Side-chain replacements in a nanobody against streptothricin hydrolase

The target is streptothricin hydrolase from Actinomycetes: MSAVLLLIDVQRNMLEGPEPVPEAAKVAPVIEDLLIRGRAEGARIVHVRNNGTDDDPDLPGTAGWKLVHPPREGEHVVDKRQPDAFAETELAELLPEPTTLIMAGMQSDFCVRATALAAVRRGHRVLLVKGAHATYDDPDEKIPAHAVATEVEQELTAAGVRIVAPAEVDYA

The starting nanobody, numbered sequentially along its chain, is: QVQLVESGGGLVQAGGSLRLSCAASGFTLSRAYAAWYRQAPGKEREWVAAINSGGSSTKYADSVKGRFTISRDNAKNTVYLQMNSLKPEDTAVYYCYVIGFREYWGQGTQVTVSA

In silico complex, binder last:
Amino acid sequence: MSAVLLLIDVQRNMLEGPEPVPEAAKVAPVIEDLLIRGRAEGARIVHVRNNGTDDDPDLPGTAGWKLVHPPREGEHVVDKRQPDAFAETELAELLPEPTTLIMAGMQSDFCVRATALAAVRRGHRVLLVKGAHATYDDPDEKIPAHAVATEVEQELTAAGVRIVAPAEVDYA
Amino acid sequence: QVQLVESGGGLVQAGGSLRLSCAASGFTLSRAYAAWYRQAPGKEREWVAAINSGGSSTKYADSVKGRFTISRDNAKNTVYLQMNSLKPEDTAVYYCYVIGFREYWGQGTQVTVSA
Repeated sequence: MSAVLLLIDVQRNMLEGPEPVPEAAKVAPVIEDLLIRGRAEGARIVHVRNNGTDDDPDLPGTAGWKLVHPPREGEHVVDKRQPDAFAETELAELLPEPTTLIMAGMQSDFCVRATALAAVRRGHRVLLVKGAHATYDDPDEKIPAHAVATEVEQELTAAGVRIVAPAEVDYA
Repeated sequence: QVQLVESGGGLVQAGGSLRLSCAASGFTLSRAYAAWYRQAPGKEREWVAAINSGGSSTKYADSVKGRFTISRDNAKNTVYLQMNSLKPEDTAVYYCYVIGFREYWGQGTQVTVSA
């Protein structure tokens, strides 16, 4: 079964601009390498793009909304408006049968978490790539972004998501 | 044992306000994704709002954005939904939804908005 690379909200507002995730410098190269390898190996690439409203940094048409990695011919873009990328989108129709999903993107504790759990409930085999997802600091609890991301990995493991190193990713 | 207890629902006139609370016990919300859903009679349950672990990010359904505010108080282990400028179409049972080690749903609280 061929794997799908599912990139969640890899948009300029998250990795660039005035308020990128604190780990942007570390996570951006890992995501880019996953994409380059996936393209070279003929993997299916799905770009999930969040669409904000009003003054959101991901308002359609703004710089922050744009995908960091523009899609190529044959790659699919799934536009969403809530954290779960399957909710009210065509993502389920693109994945009609149980599929191995290699997941990366932002935010670890928001859209990534919600989408990963939805994918597991739908019967997909979910691999979340360590070092390829990120979030913001928790200022109230004084928990740095990398620790938040690690806690999400522990929770998702308990829910049946497999956490894999980038080197363990196999698109074939 | 995890429990989610919603409160704050009731009957209110259009244009009014209500504040819903979802108090968690047996589980620490500061490490959880939280959301509110609602279900009107004869309709499917729909997503209303969501908030991440630390409260730094929130998202809203288009139908409530600008009128509703989701927030959390991790010291009180509680998630809130402040509902302003209520309309009759906001009438529904409102459910608290939390993801930690498992998915948990509250039992719901009725909100009725009269014309």

All structures and binding outcomes here are computed predictions, not measurements.

Problem: Does S56R, in CDR2, compromise predicted recognition of the target?

Solution: No, predicted recognition improves. Ser56 only grazes the target's Tyr136 and Asp137, whereas arginine packs against Tyr136 and forms a salt bridge with the target's Glu19. Its length and positive charge probably bring that acid within reach. The nanobody's Asn52 also gains a hydrogen bond to the target's Asp109. S56R is carried forward.

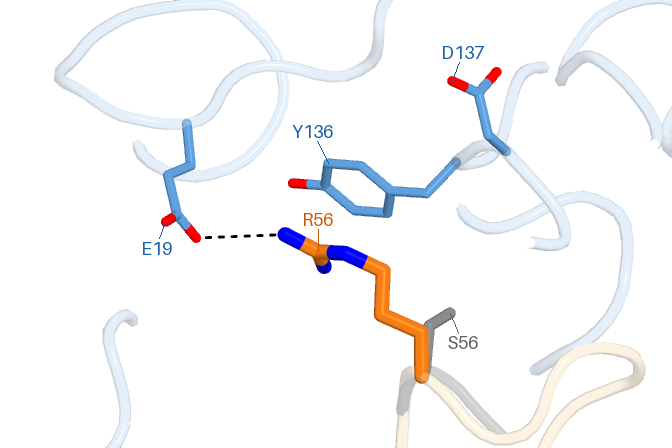
S56R beside the target's Glu19, Tyr136 and Asp137, with the old side chain gray, the new one orange and target residues blue. Each close-up shows one of several predicted models, with close polar atoms joined by dashes; some don't hold up in repeat predictions, and the text doesn't count them.

Problem: Should R31Y+A50L be considered a predicted gain-of-binding candidate?

Solution: No, it loses predicted binding heavily, and no reliable pose emerges. In CDR1, tyrosine cannot reproduce the salt bridge from Arg31 to the target's Glu151. In CDR2, leucine may crowd the spot where Ala50 rests on the target's Phe110. Either could be responsible.

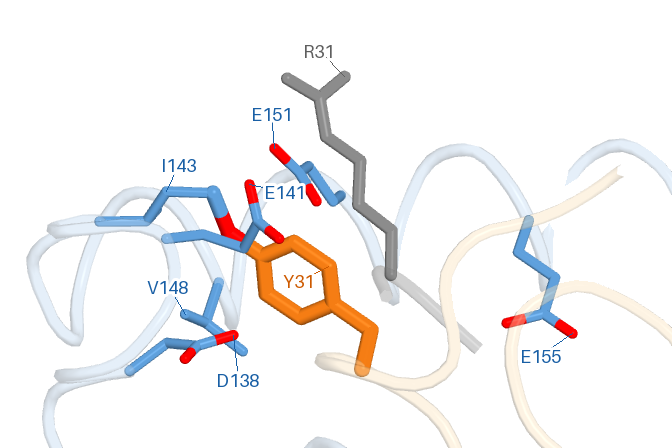
R31Y near the target's Glu141, Ile143 and Glu151.

Problem: After R56G+E103N, does predicted binding go down?

Solution: Yes, it falls sharply, leaving no trustworthy pose. The pair removes salt bridges from Arg56 in CDR2 to the target's Glu19 and from Glu103 in CDR3 to the target's Arg121. Neither new residue is charged, which plausibly explains the loss.

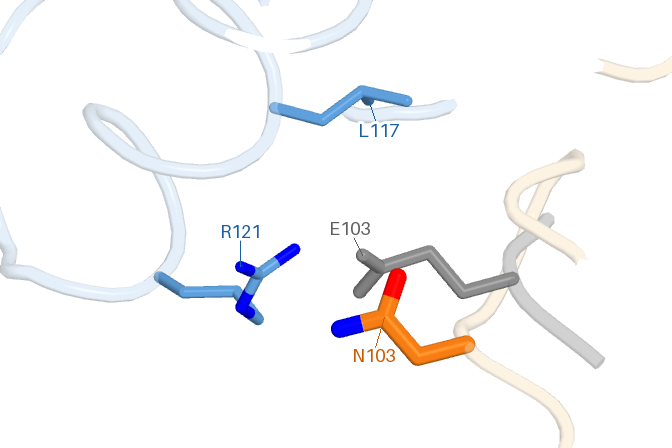
E103N beside the target's Leu117 and Arg121.

Problem: Is A50Q+I51V expected to bind more tightly or more loosely than the best design so far?

Solution: Far more loosely, with no dependable placement on the target. In CDR2, Ala50 lies against the target's Phe110, which Ile51 only brushes. A longer, polar glutamine may fit poorly against that ring, though the replacements are not tested separately.

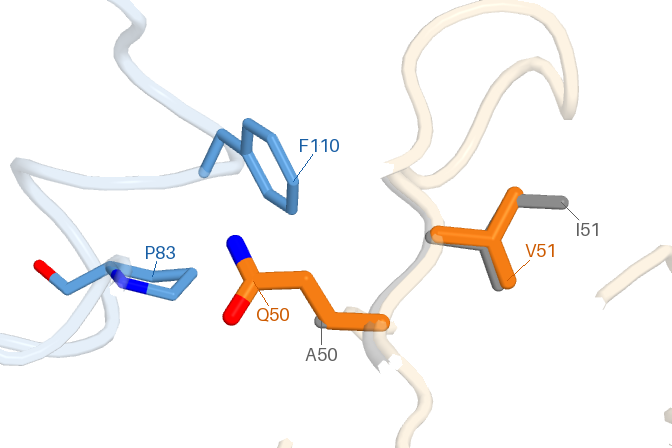
A50Q+I51V, laid onto the earlier design's pose, beside the target's Pro83 and Phe110.

Problem: Does I51D+F101V gain or lose predicted affinity?

Solution: It loses predicted affinity. In CDR3, Phe101 packs against the target's Glu155 and Ala158, while the smaller valine scarcely reaches Ala158. Asp51 keeps the marginal contact with the target's Phe110, but a charge at this normally inward-facing position might unsettle CDR2.

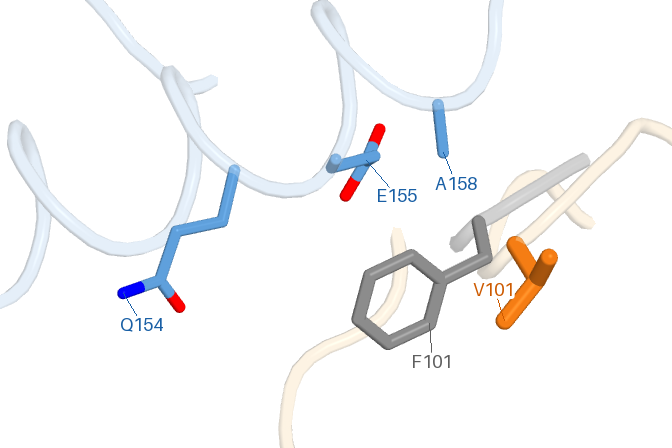
F101V near the target's Gln154, Glu155 and Ala158.

Problem: Does G54S, in CDR2, compromise predicted recognition?

Solution: No, predicted recognition is essentially unaffected. Gly54 skims the target's Asp109 and the loop around Asp138, and serine settles against Asp138. The backbone of the nanobody's Ile99 gains a hydrogen bond to the target's Arg113, while its Phe101 loses packing with the target's Ala158. These shifts may cancel, and the candidate is not kept.

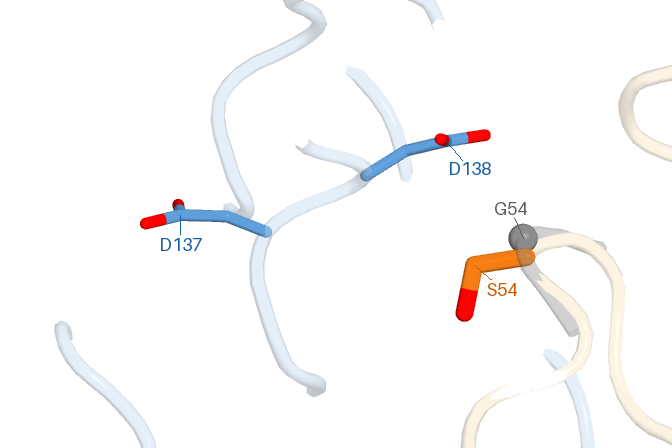
G54S beside the target's Asp137 and Asp138.

Problem: Should R56G+S57D be expected to gain binding?

Solution: No, the predicted loss is large. Gly56 gives up the target's Glu19 and Tyr136, and the nanobody's Phe101 slips off the target's Ala158. Next door in CDR2, Asp57 preserves serine's hydrogen bond to the target's Gln107 and its packing on Phe110, but may bring an unwelcome charge to an acidic neighborhood.

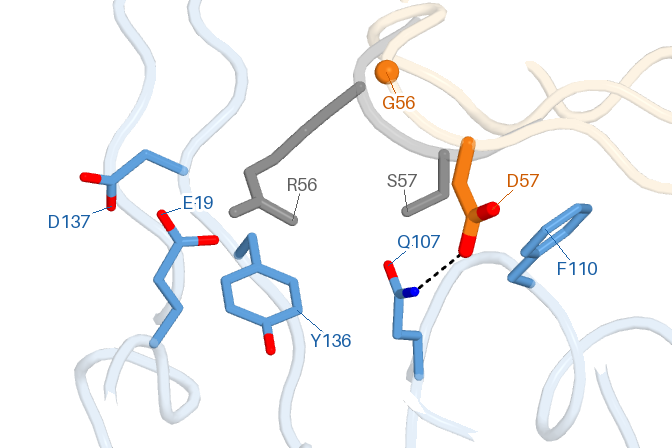
R56G+S57D near the target's Glu19, Gln107, Phe110 and Tyr136.

Problem: Does predicted binding drop with Y33H+G54S?

Solution: Yes, steeply, and the pose becomes uncertain. Tyr33 in CDR1 packs against the target's Pro83, Phe110, Arg113 and Ala114. Since G54S alone is neutral, the likely cause is histidine, whose smaller, more polar ring would fill this patch less well.

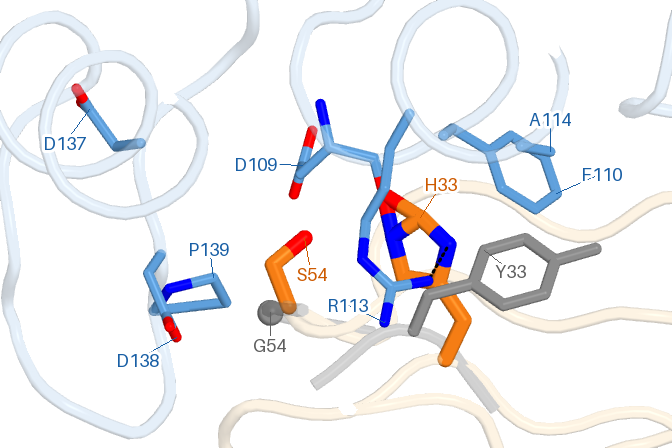
Y33H+G54S near the target's Phe110, Arg113, Ala114 and Asp138.

Problem: With R56G alone, is modelled binding tighter or looser than for the best design so far?

Solution: Looser. Glycine has no side chain to pair with the target's Glu19 or lean on Tyr136. The decline is milder than when E103N or S57D accompanies it, suggesting that each of those does additional harm.

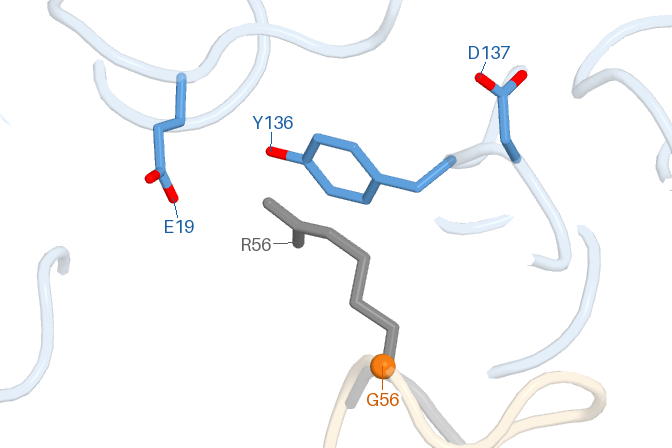
R56G beside the target's Glu19, Tyr136 and Asp137.

Problem: Does I51D+F101M raise or lower predicted affinity?

Solution: It lowers predicted affinity. Flexible methionine loses the packing of Phe101 against the target's Glu155 and hardly meets Ala158. Asp51 still grazes the target's Phe110, but nearby Ser53 loses its hydrogen bond to the target's Arg113 and its packing on Asp109. Both Phe101 replacements come with I51D, so the blame cannot be divided.

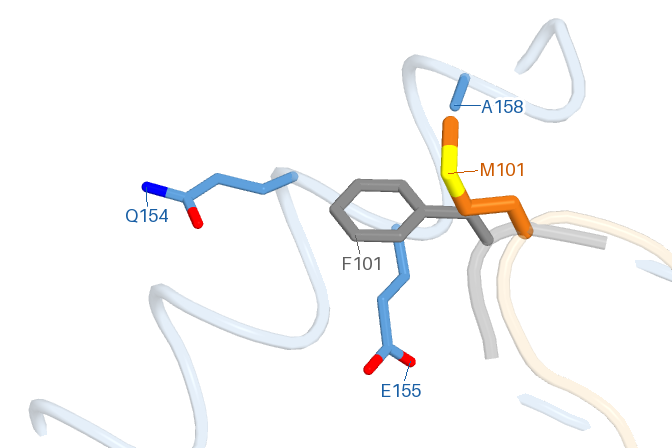
F101M near the target's Gln154, Glu155 and Ala158.

Problem: Does I99V, in CDR3, compromise predicted recognition?

Solution: No, predicted recognition improves greatly. Valine packs against the target's Leu117 just as isoleucine does, and the nanobody's Arg31 gains a salt bridge to the target's Asp138. A slightly smaller side chain may let the loops seat better, but the contacts do not fully explain so large an effect. I99V is carried forward.

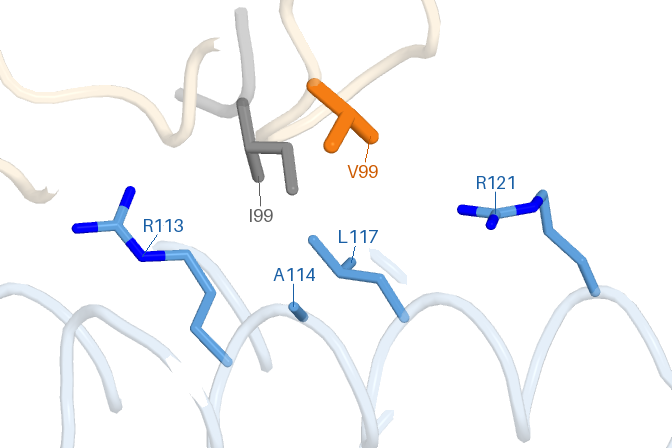
I99V beside the target's Arg113, Ala114, Leu117 and Arg121.

Problem: Should S30R, in CDR1, count as a predicted gain of binding?

Solution: No, it loses predicted binding. Ser30 has no lasting contact, and arginine forms salt bridges with the target's Asp138 and Glu151. However, neighboring Arg31 loses the target's Asp138 and Ile143, and Ser53 loses a hydrogen bond to the target's Asp109. The adjacent arginines seem to compete for the same acids.

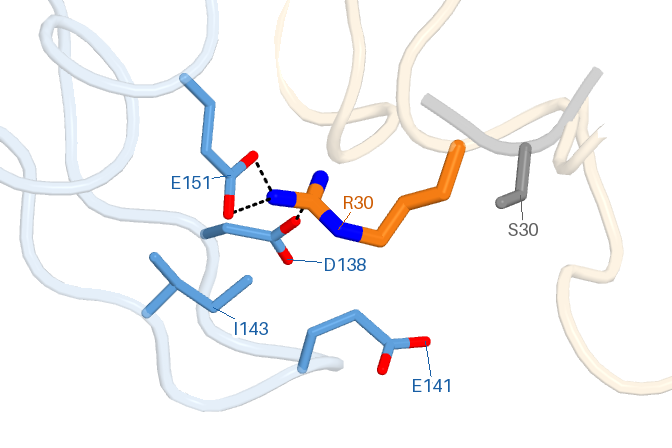
S30R near the target's Asp138, Glu141, Ile143 and Glu151.

Problem: After G54S+G100R, does predicted binding go down?

Solution: No, it goes up. Ser54 again rests on the target's Asp138. In CDR3, Gly100 scarcely meets the target, whereas arginine forms a salt bridge with its Glu151. Phe101 gains packing on the target's Gln154 and a backbone hydrogen bond to Glu155, although Arg31 gives up the target's Asp138. The earlier neutrality of G54S points toward Arg100, but that replacement is not tested alone. Both are carried forward.

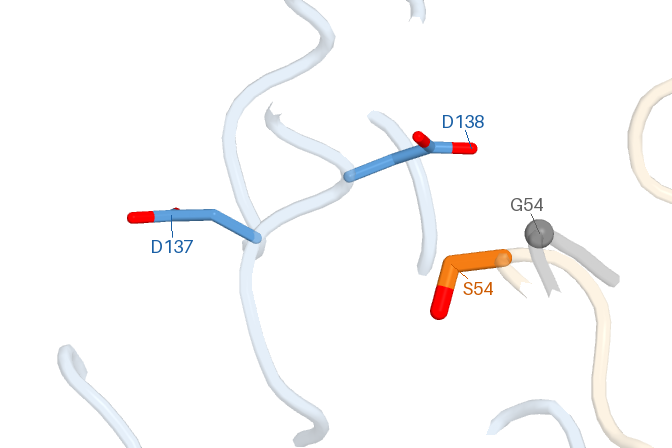
G54S next to the target's Asp137 and Asp138.

Problem: Is N52A+K59L, in CDR2, predicted to bind more tightly or more loosely than the best design so far?

Solution: More loosely. Ala52 stays against the target's Phe110 but loses asparagine's hydrogen bond and packing with Asp109. Leu59 keeps lysine's contacts with the target's Pro83 and Phe110 and adds Gln82. The extra packing may not repay the lost polar contact, though either replacement could contribute.

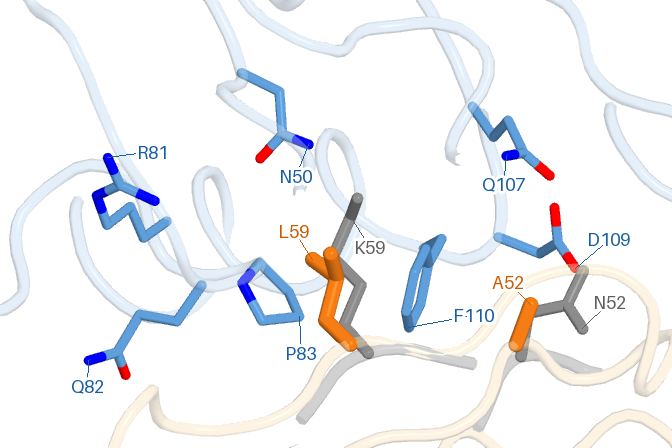
N52A+K59L near the target's Gln82, Pro83, Asp109 and Phe110.

Problem: Does S53E+F101K gain or lose predicted affinity?

Solution: It loses a great deal of predicted affinity, and no convincing pose remains. Ser53 in CDR2 hydrogen-bonds to the target's Asp109 and Arg113, so glutamate would put bulk and negative charge beside an acid. Lysine removes the CDR3 ring that lies against the target's Gln154 and Glu155. Both are plausible causes.

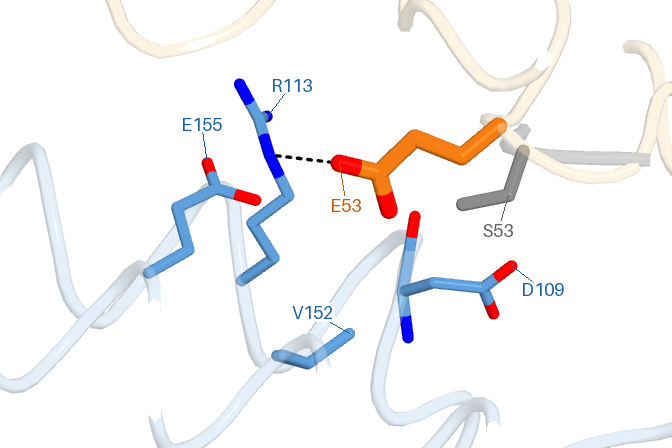
S53E beside the target's Asp109 and Arg113.

Problem: Does N52Y+V99Y compromise predicted recognition?

Solution: Yes, predicted recognition is badly compromised, with no settled pose. Asn52 fits against the target's Asp109 and Phe110, and Val99 against its Leu117. Large rings may overfill both places, which agrees with valine outperforming isoleucine at position 99.

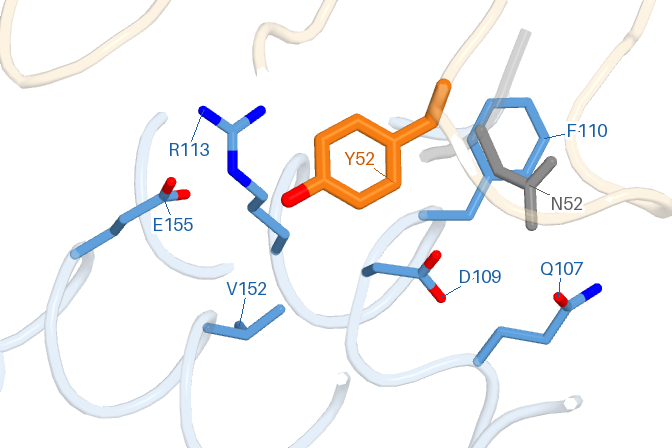
N52Y near the target's Gln107, Asp109 and Phe110.

Problem: Should L29I+R102G be considered a predicted gain-of-binding candidate?

Solution: Yes, it gains predicted binding. Neither position 29 in CDR1 nor 102 in CDR3 holds a steady contact before or after, so the effect is presumably indirect, perhaps through loop shape. Hydrogen bonds appear from Asn52 to the target's Gln107, from Lys65 to the target's Thr53 backbone and from the Val99 backbone to the target's Arg113, while Ser30 loses its bond to the target's Glu141. Both replacements are carried forward.

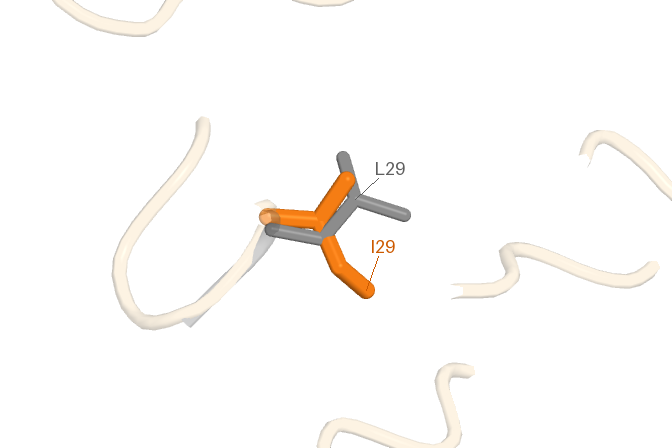
L29I, with no target residue close enough to be drawn.

Problem: Does predicted binding fall with N52Y+R100A?

Solution: Yes, it falls a long way, and no pose can be trusted. Tyrosine replaces the compact Asn52 amide that hydrogen-bonds to the target's Gln107 and Asp109, and alanine removes the salt bridge from Arg100 to the target's Glu151. Either could account for the decline.

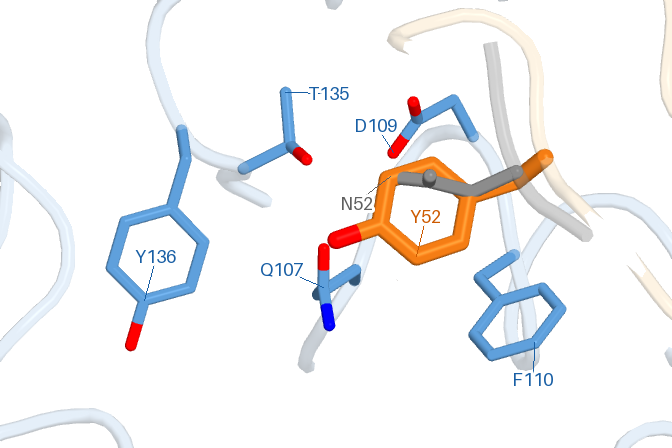
N52Y, laid onto the earlier design's pose, near the target's Gln107, Asp109 and Phe110.

The best design overall carries L29I+G54S+S56R+I99V+G100R+R102G and is predicted to bind far better than the starting nanobody: QVQLVESGGGLVQAGGSLRLSCAASGFTISRAYAAWYRQAPGKEREWVAAINSSGRSTKYADSVKGRFTISRDNAKNTVYLQMNSLKPEDTAVYYCYVVRFGEYWGQGTQVTVSA

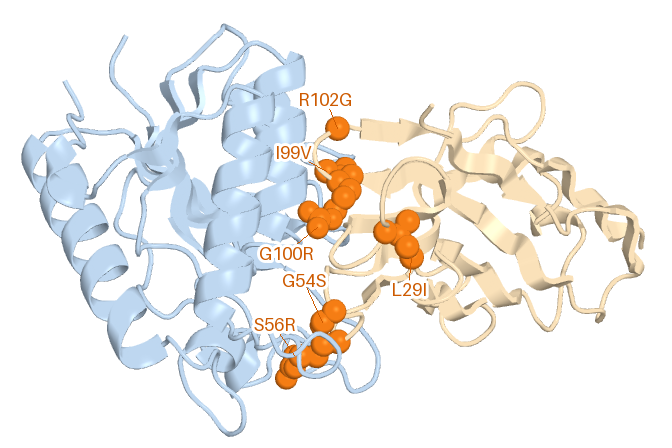
The final complex, with the target pale blue, the nanobody pale orange and the side chains that differ from the start shown as orange spheres.

What, then, does this target want? Around its Pro83 and Phe110, the predictions favor aromatic Tyr33 and small Ala50, supported by the nanobody's Trp47 and Lys59. Against the target's Gln107, Asp109 and Arg113, they favor compact hydrogen-bonding side chains: Asn52, Ser53 and Ser57. In CDR3, they favor small, nonpolar Val99 against the target's Leu117 and aromatic Phe101 along its Gln154 and Glu155.

Around this core, the predictions favor matched charges. The nanobody's Arg56 pairs with the target's Glu19, Arg31 with Glu141 and Glu151, Arg100 with Glu151, and Glu103 with Arg121. From the framework, Asp62 and Lys65 meet the target's Arg81 and Asp56, respectively.

The predictions disfavor removing Arg56 or adding an arginine at position 30. Less certainly, because these replacements come in pairs, they disfavor bulk at nanobody positions 50, 52 and 99, acids at 51, 53 and 57, and giving up Tyr33, Phe101 or the other salt bridges.